The target is the endoribonuclease YbeY from the Parcubacteria group.

Target sequence: MSITIDSTVRKAPPSLPYEMLKDEVLGKRYSLYINFVGEKRGRNINQESRGKSYVPNVLSFPLTESSGEIYITPAVAKREAKDWDHTYPEHVQYLFIHGLLHLKGYDHGDKMEALESKLMKKCSIKRTNPQRG

Starting minibinder sequence: MEDQEREFARLMEELTRLIEESSGEEAELAREIHEEAGRLVAEGTVEEINAFVRVAAKKAEEMPATNEELKRTMRKLLRVVARKYGGIKAYQ

Backbone model:
């Protein structure tokens, strides 16, 4: 199994095409661990790994050439989703794609943003139809 | 800091228990990983740790598993070792 999902938070993560996105960006042989964490653990991991004291939305750890970890803090994803014009599941998918691209070796910039947009469109999440209200 | 050290210690104890309940090539690999992880975390360089994780992760991935809990615990231990002690640059 090339993807493992762990969670230390009570609510289940959104139902997203995690394996398909991972395979698209990193390939089928890459072993990915996705971890959904609470704010306290997220802050601790950010502090230990990057020396930052804020609660991160997503962190990526390229453990080996063919394996890595992505940590997502759902509480942060929920709070910031509307600032991005995302539903909560869309924002989790965005953060996950962002993390995958870091594991692939991309850094922030126009190329990464273009890939994020392309992958979000390819794996678009269907919405309830809010324009009718 | 201490959360990762506690996780490492917990996984080392869990692996000891699982090795005692296992036999064959799986148990032997797990014993090797347990011994080297303990030594390298205490005494190893970042380079030695990264080399160990690369080799051990490949061996664990390629080995047919008859005890899934043992395999899962080995893999969790290797992830903690790489992340905490392998000098990995994290990205946001």
């Amino acid at each position: 199994m090339s993807i493992t999902i762990d969670s230390t938070v009570r609510k289940a993560p959104p139902s997203l095409p995690y394996e398909m996105l991972k395979d698209e960006v990193l390939g089928k042989r890459y072993s990915l661990y996705i971890n959904f964490v609470g704010e306290k653990r997220g802050r601790n991991i950010n502090q230990e790994s990057r020396g930052k004291s804020y609660v991160p939305n997503v962190l990526s750890f390229p453990l080996t050439e063919s394996s890595g970890e992505i940590y997502i803090t759902p509480a942060v994803a929920k709070r910031e989703a509307k600032d991005w014009d995302h539903t909560y599941p869309e924002h989790v998918q965005y953060l996950f794609i962002h993390g995958l691209l870091h594991l692939k070796g991309y850094d922030h910039g126009d190329k990464m943003e273009a890939l994020e947009s392309k992958l979000m469109k390819k794996c678009s999440i269907k919405r309830t139809n809010p324009q009718r209200g | 800091m201490e959360d990762q050290e506690r996780e490492f210690a917990r996984l080392m104890e869990e692996l000891t228990r699982l090795i005692e309940e296992s036999s064959g090539e799986e148990a032997e690999l797990a014993r090797e990983i347990h011994e080297e992880a303990g030594r390298l975390v205490a005494e190893g360089t970042v380079e030695e740790i990264n080399a160990f994780v690369r080799v051990a992760a490949k061996k664990a991935e390629e080995m047919p598993a008859t005890n899934e809990e043992l395999k899962r615990t080995m893999r969790k231990l290797l992830r903690v070792v790489a992340r905490k002690y392998g000098g990995i640059k994290a990205y946001q």

All structures and binding effects described here are computational predictions, not measurements.

The first candidate carries Arg83Val, and its predicted binding is far weaker than that of the starting design. Arg83, on the binder's fourth helix, forms a salt bridge with target Glu69, hydrogen bonds to target Tyr71 and lies against target Phe61. Valine is short and uncharged, so it can supply neither polar interaction. That is the likely cause, although the variant cannot be placed reliably on the target. The starting design remains the reference, meaning the best design so far.

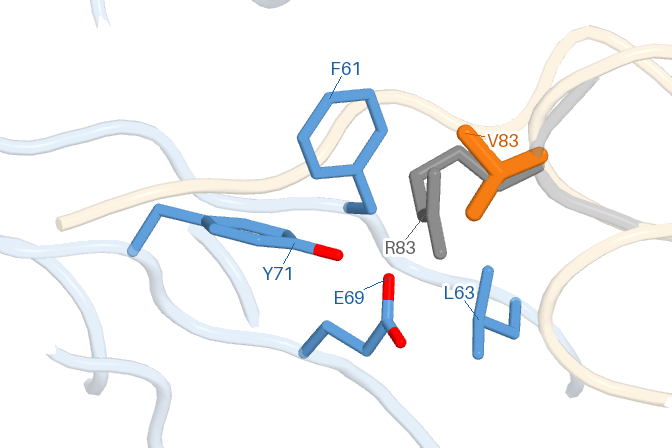
Arg83Val laid onto the earlier design's pose, with the old side chain gray, the new one orange, and target Phe61, Leu63, Glu69 and Tyr71 blue. These views use one predicted model apiece and draw its polar contacts as dashes; the text follows the consensus of the predictions, so the two can differ.

With Arg79Trp/Gln92Tyr, predicted affinity decreases sharply. In the reference, Arg79 on helix 4 rests on target Tyr33 and Leu63 and pairs with target Glu69. The binder's C-terminal Gln92 hydrogen bonds to target Arg50 and Tyr54, and through its backbone to target His102 and His108. Bulky rings may fit these polar sites poorly, but no dependable binding mode emerges, and the two effects cannot be separated. Neither substitution is kept.

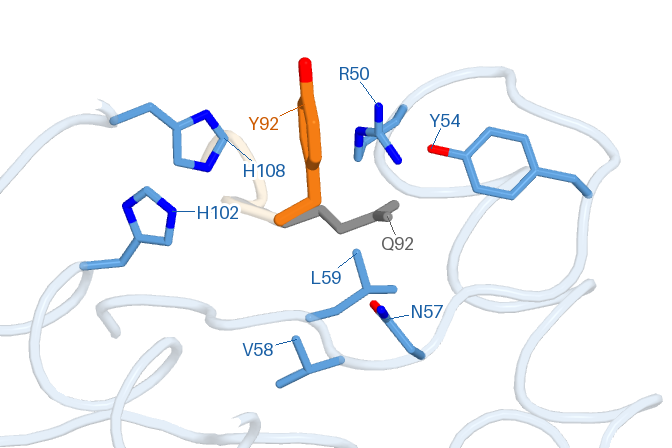
Gln92Tyr among target residues including Arg50, Tyr54, His102 and His108.

Glu2Arg/Arg54Glu is predicted to improve binding, and this candidate becomes the reference. Binder residue 2, in the N-terminal loop, only grazes target Glu48 either way. On helix 3, Glu54 keeps the arginine's contact with target Thr64 and adds a hydrogen bond to the backbone of target Glu65. Elsewhere, binder Arg83 loses its packing against target Glu69 but keeps the salt bridge. A carboxylate is a good acceptor for a backbone NH, so the new bond is a plausible explanation, though neither substitution is tested alone.

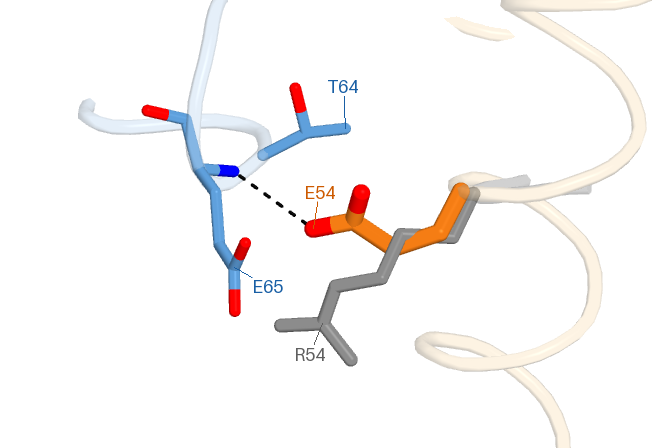
Arg54Glu beside target Thr64 and Glu65.

The Asp3Glu/Ile88Lys candidate is predicted to bind worse and is set aside. On binder helix 1, Glu3 preserves the aspartate's hydrogen bond to target Asn44 and no longer sits close to the like charge of target Glu48. In the binder's C-terminal loop, Ile88 nestles against target Phe61, Pro62 and Leu63, whereas Lys88 only skims the latter two. Losing this hydrophobic packing seems the more probable cause, but a contribution from Glu3 cannot be excluded.

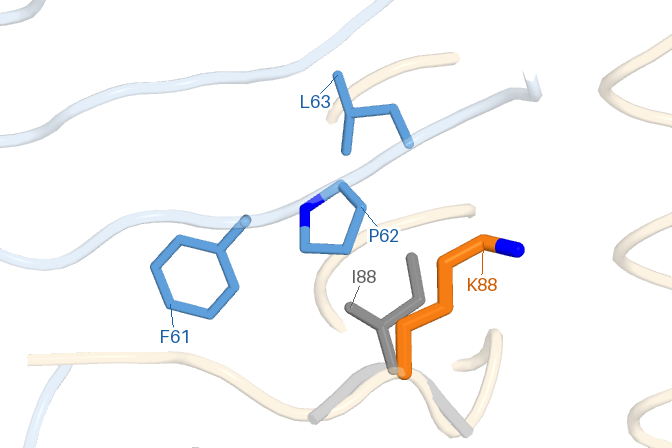
Ile88Lys next to target Phe61, Pro62 and Leu63.

Ala90Ile, further along the same loop, is predicted to be very damaging, so the reference stands. The alanine's methyl group tucks against target Arg50 and Phe61, while the isoleucine variant has no convincing bound structure. A larger, beta-branched side chain probably lacks room here. It might also displace the neighboring binder residue, Tyr91, whose backbone hydrogen bonds to the backbone of target Ser60.

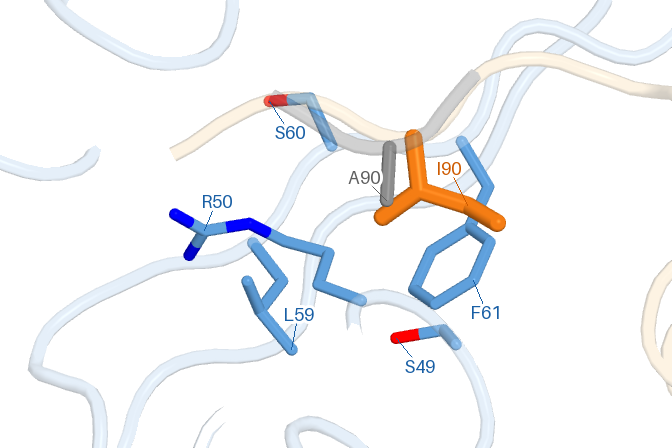
Ala90Ile with target Ser49, Arg50, Leu59, Ser60 and Phe61.

For Glu7Lys, predicted binding is much weaker, and the glutamate stays. Glu7 on binder helix 1 forms a salt bridge with target Arg41 in the reference. Lysine reverses the charge, which would be expected to turn that attraction into repulsion. This is an inference from the old contact, because the variant's position on the target is too uncertain to inspect.

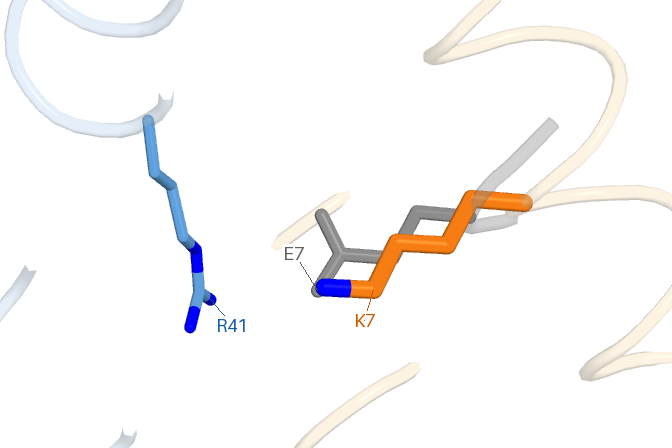
Glu7Lys near target Arg41.

With Ala57Met on helix 3, predicted affinity increases, and the substitution is carried forward. Ala57 has no consistent contact with the target, and Met57 merely brushes target Ser67, so direct contact explains little. The gains appear about a turn away on either side: binder Glu54 now lies against target Glu65, and binder Glu61 hydrogen bonds to target Ser31. The methionine may alter how this helix settles onto the target.

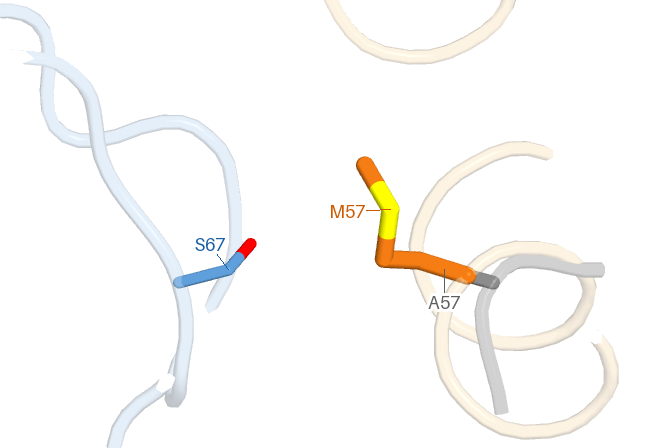
Ala57Met beside target Ser67.

Lys89Asn is predicted to impair binding and is not kept. Both side chains at this binder loop position make only glancing contact with target Ser60 and Pro62, and asparagine adds an equally faint one with target Phe61. These contacts do not account for the result. One possibility is that asparagine, with its different backbone preferences, disturbs the loop between binder Ile88 and Ala90.

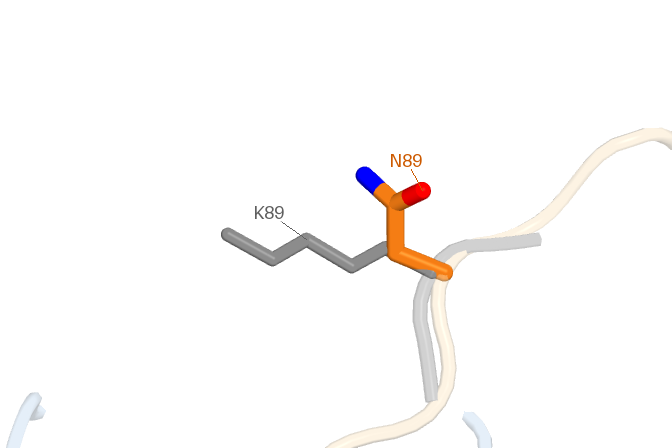
Lys89Asn, with no target residue near enough to be drawn.

The Ala90Asp candidate is predicted to bind far worse, leaving the reference unchanged. Binder Ala90 touches target Arg50, so an acid might seem a natural partner, but the variant yields no trustworthy complex. Aspartate is larger than alanine and would bring a charge up against the ring of target Phe61. Since hydrophobic isoleucine fares similarly, limited space is the simplest explanation for both.

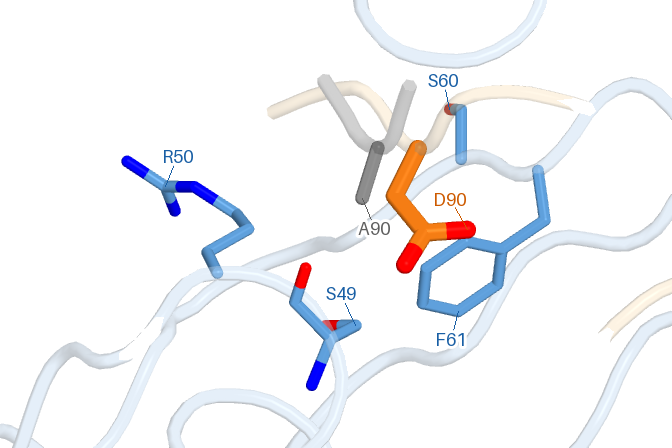
Ala90Asp with target Ser49, Arg50, Ser60 and Phe61.

Arg79His is predicted to impair binding severely, and the arginine is retained. Binder His79 still contacts target Tyr33, Leu63 and Glu69, but the salt bridge to Glu69 becomes a hydrogen bond. Binder Glu54 also loses its packing against target Glu65. A new hydrogen bond from binder Arg75 to target Thr4 and a new salt bridge from binder Lys76 to target Asp6 do not compensate. Histidine is shorter and mostly neutral, which suggests that this site depends on arginine's reach and charge.

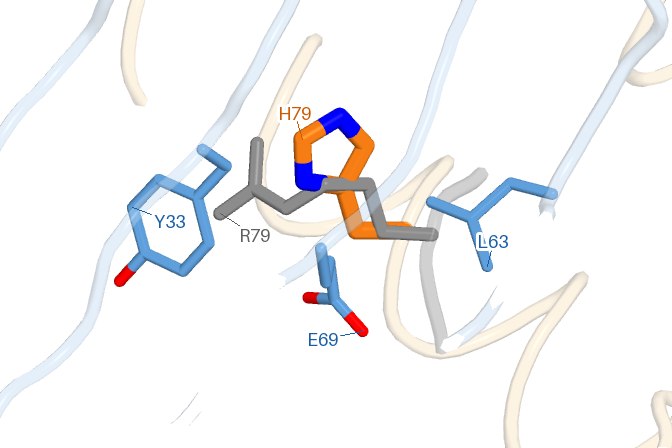
Arg79His against target Tyr33, Leu63 and Glu69.

Ala82Phe brings a large decrease in predicted affinity and is dropped. Ala82 sits on the same face of binder helix 4 as Arg79 and Arg83, directly against target Leu63. A phenyl ring could add hydrophobic contact if there were a cavity to receive it. Here it more likely pushes the helix away from the target's strand, though the variant gives no reliable structure to confirm this.

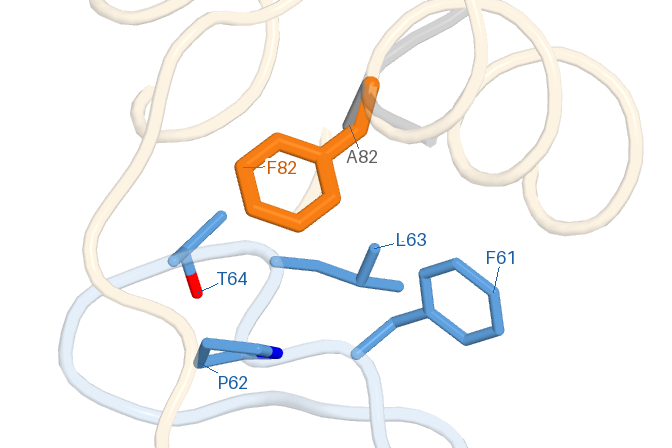
Ala82Phe laid onto the earlier design's pose, with target Phe61, Pro62, Leu63 and Thr64.

For Arg79Ile/Gln92Met, predicted binding is weaker, so the reference holds. Binder Ile79 still touches target Tyr33, Leu63 and Glu69 but cannot form the salt bridge. Binder Met92 lies along target Arg50, Tyr54 and Pro56, giving up the glutamine's hydrogen bonds to target Arg50, Tyr54 and Asn57. Its backbone still bonds to target His102 and His108, though no longer to His98. Both substitutions trade polar interactions for nonpolar contact, and either could be responsible.

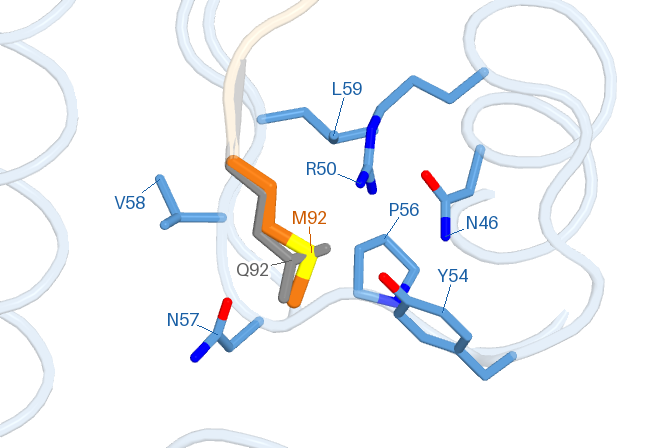
Gln92Met among target residues including Arg50, Tyr54, Pro56 and Asn57.

Arg2Asp is predicted to be advantageous and joins the reference. Binder Arg2 has no persistent target contact, whereas Asp2 rests against target Glu48 despite their like charges. Next door, binder Asp3 gains packing and a hydrogen bond with target Asn44, plus a backbone hydrogen bond to target Glu48. A salt bridge between binder Lys84 and that glutamate is lost. Charge pairing alone would argue against this substitution, so the benefit probably comes from a closer seating of the N-terminus.

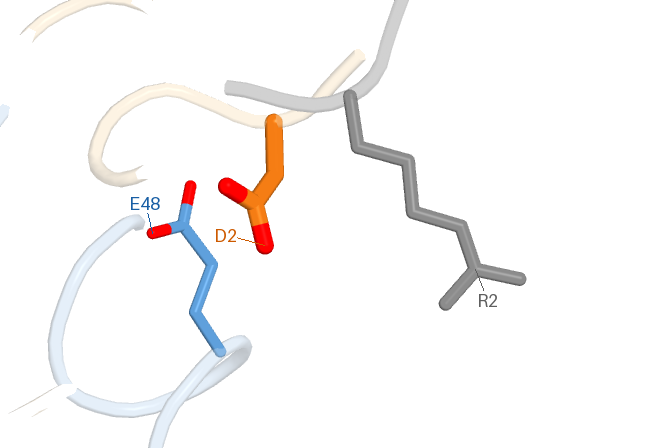
Arg2Asp beside target Glu48.

The Arg75Ile candidate is predicted to bind better and takes over as the reference. Arg75 on binder helix 4 both touches and hydrogen bonds to target Tyr33. Ile75 keeps the packing, while binder Glu61 picks up a hydrogen bond to the same tyrosine. This division of labor may suit the tyrosine well, with a hydrophobic side chain for its ring and a carboxylate for its hydroxyl.

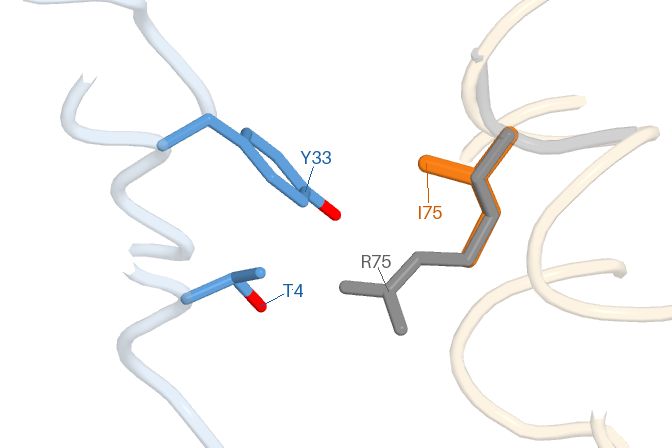
Arg75Ile with target Thr4 and Tyr33.

With Lys89Tyr/Ala90Tyr, predicted binding is far weaker, and neither substitution is adopted. Binder Tyr89, like the lysine, hardly engages target Ser60 and Pro62. Binder Tyr90 still meets target Arg50 but contacts target Leu59 in place of Phe61. Farther off, packing is lost between binder Ala82 and target Leu63, and between binder Asp3 and target Asn44. This looks like a bulky residue 90 shifting the binder, consistent with the other variants there, although Tyr89 may share the blame.

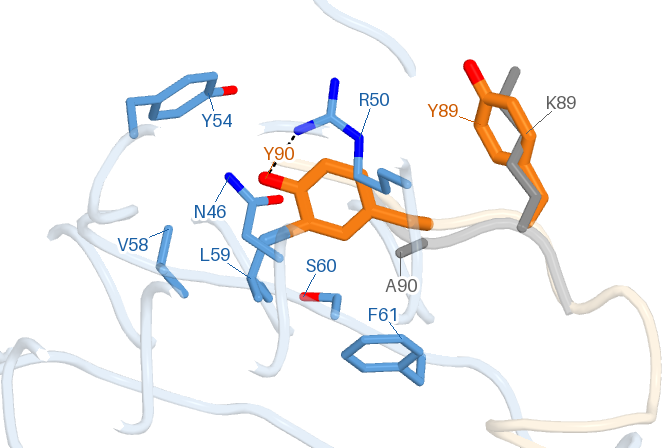
Lys89Tyr/Ala90Tyr with target residues including Arg50, Leu59, Ser60 and Phe61.

Arg83Leu is predicted to be highly damaging and is not carried forward. Binder Leu83 makes hydrophobic contact with target Phe61 and Leu63, but the salt bridge to target Glu69 and the hydrogen bond to target Tyr71 are gone. The binder's N-terminus loosens too, as Asp2 leaves target Glu48 and Asp3 loses its hydrogen bond to target Asn44. Together with the valine result, this suggests that nonpolar contact cannot replace the arginine's polar interactions.

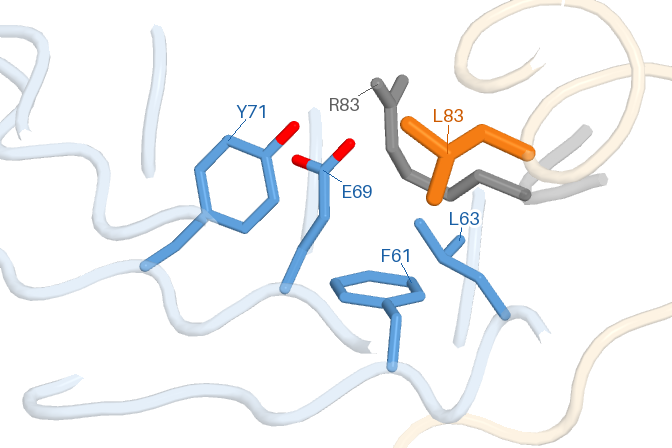
Arg83Leu with target Phe61, Leu63, Glu69 and Tyr71.

The best design overall is the Arg75Ile candidate, which differs from the start by Glu2Asp/Arg54Glu/Ala57Met/Arg75Ile. Its predicted binding is far stronger than that of the starting design, and its interface is modelled with confidence.

Final sequence: MDDQEREFARLMEELTRLIEESSGEEAELAREIHEEAGRLVAEGTVEEINAFVEVAMKKAEEMPATNEELKRTMIKLLRVVARKYGGIKAYQ

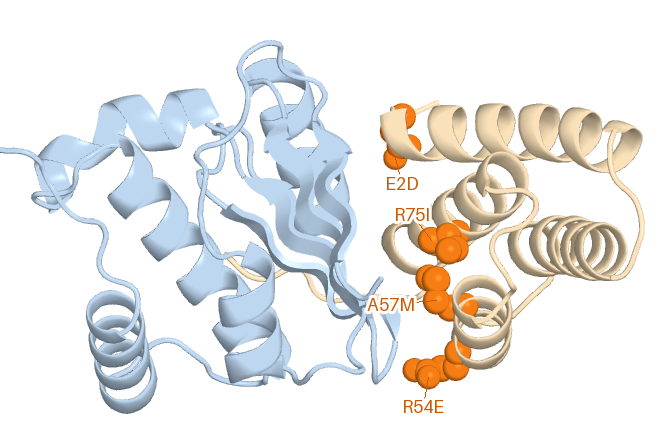
The whole final complex, with the target pale blue, the binder pale orange and the side chains that differ from the start as orange spheres.

For this target, the predictions favor a binder that covers the hydrophobic stretch of Phe61, Pro62 and Leu63 and satisfies the polar groups around it. On binder helix 4, that means arginines at 79 and 83 to pair with target Glu69, a small alanine at 82, and isoleucine at 75 against target Tyr33. In the binder's C-terminal loop, they favor hydrophobic Ile88, lysine at 89, small Ala90, the backbone pairing of Tyr91 with target Ser60, and a hydrogen-bonding glutamine at 92. The evidence for positions 88 and 92 comes only from paired substitutions.

Around that core, acidic binder residues are favored: Asp2 and Asp3 by target Glu48 and Asn44, Glu7 near target Arg41, Glu54 at the backbone of target Glu65, and Glu61 by target Ser31 and Tyr33. Binder Met57 appears to help indirectly. The changes to avoid, by these predictions, are adding bulk at binder position 82 or 90, replacing Arg79 or Arg83 with a neutral residue, and putting a positive charge at position 7 or, probably, 88.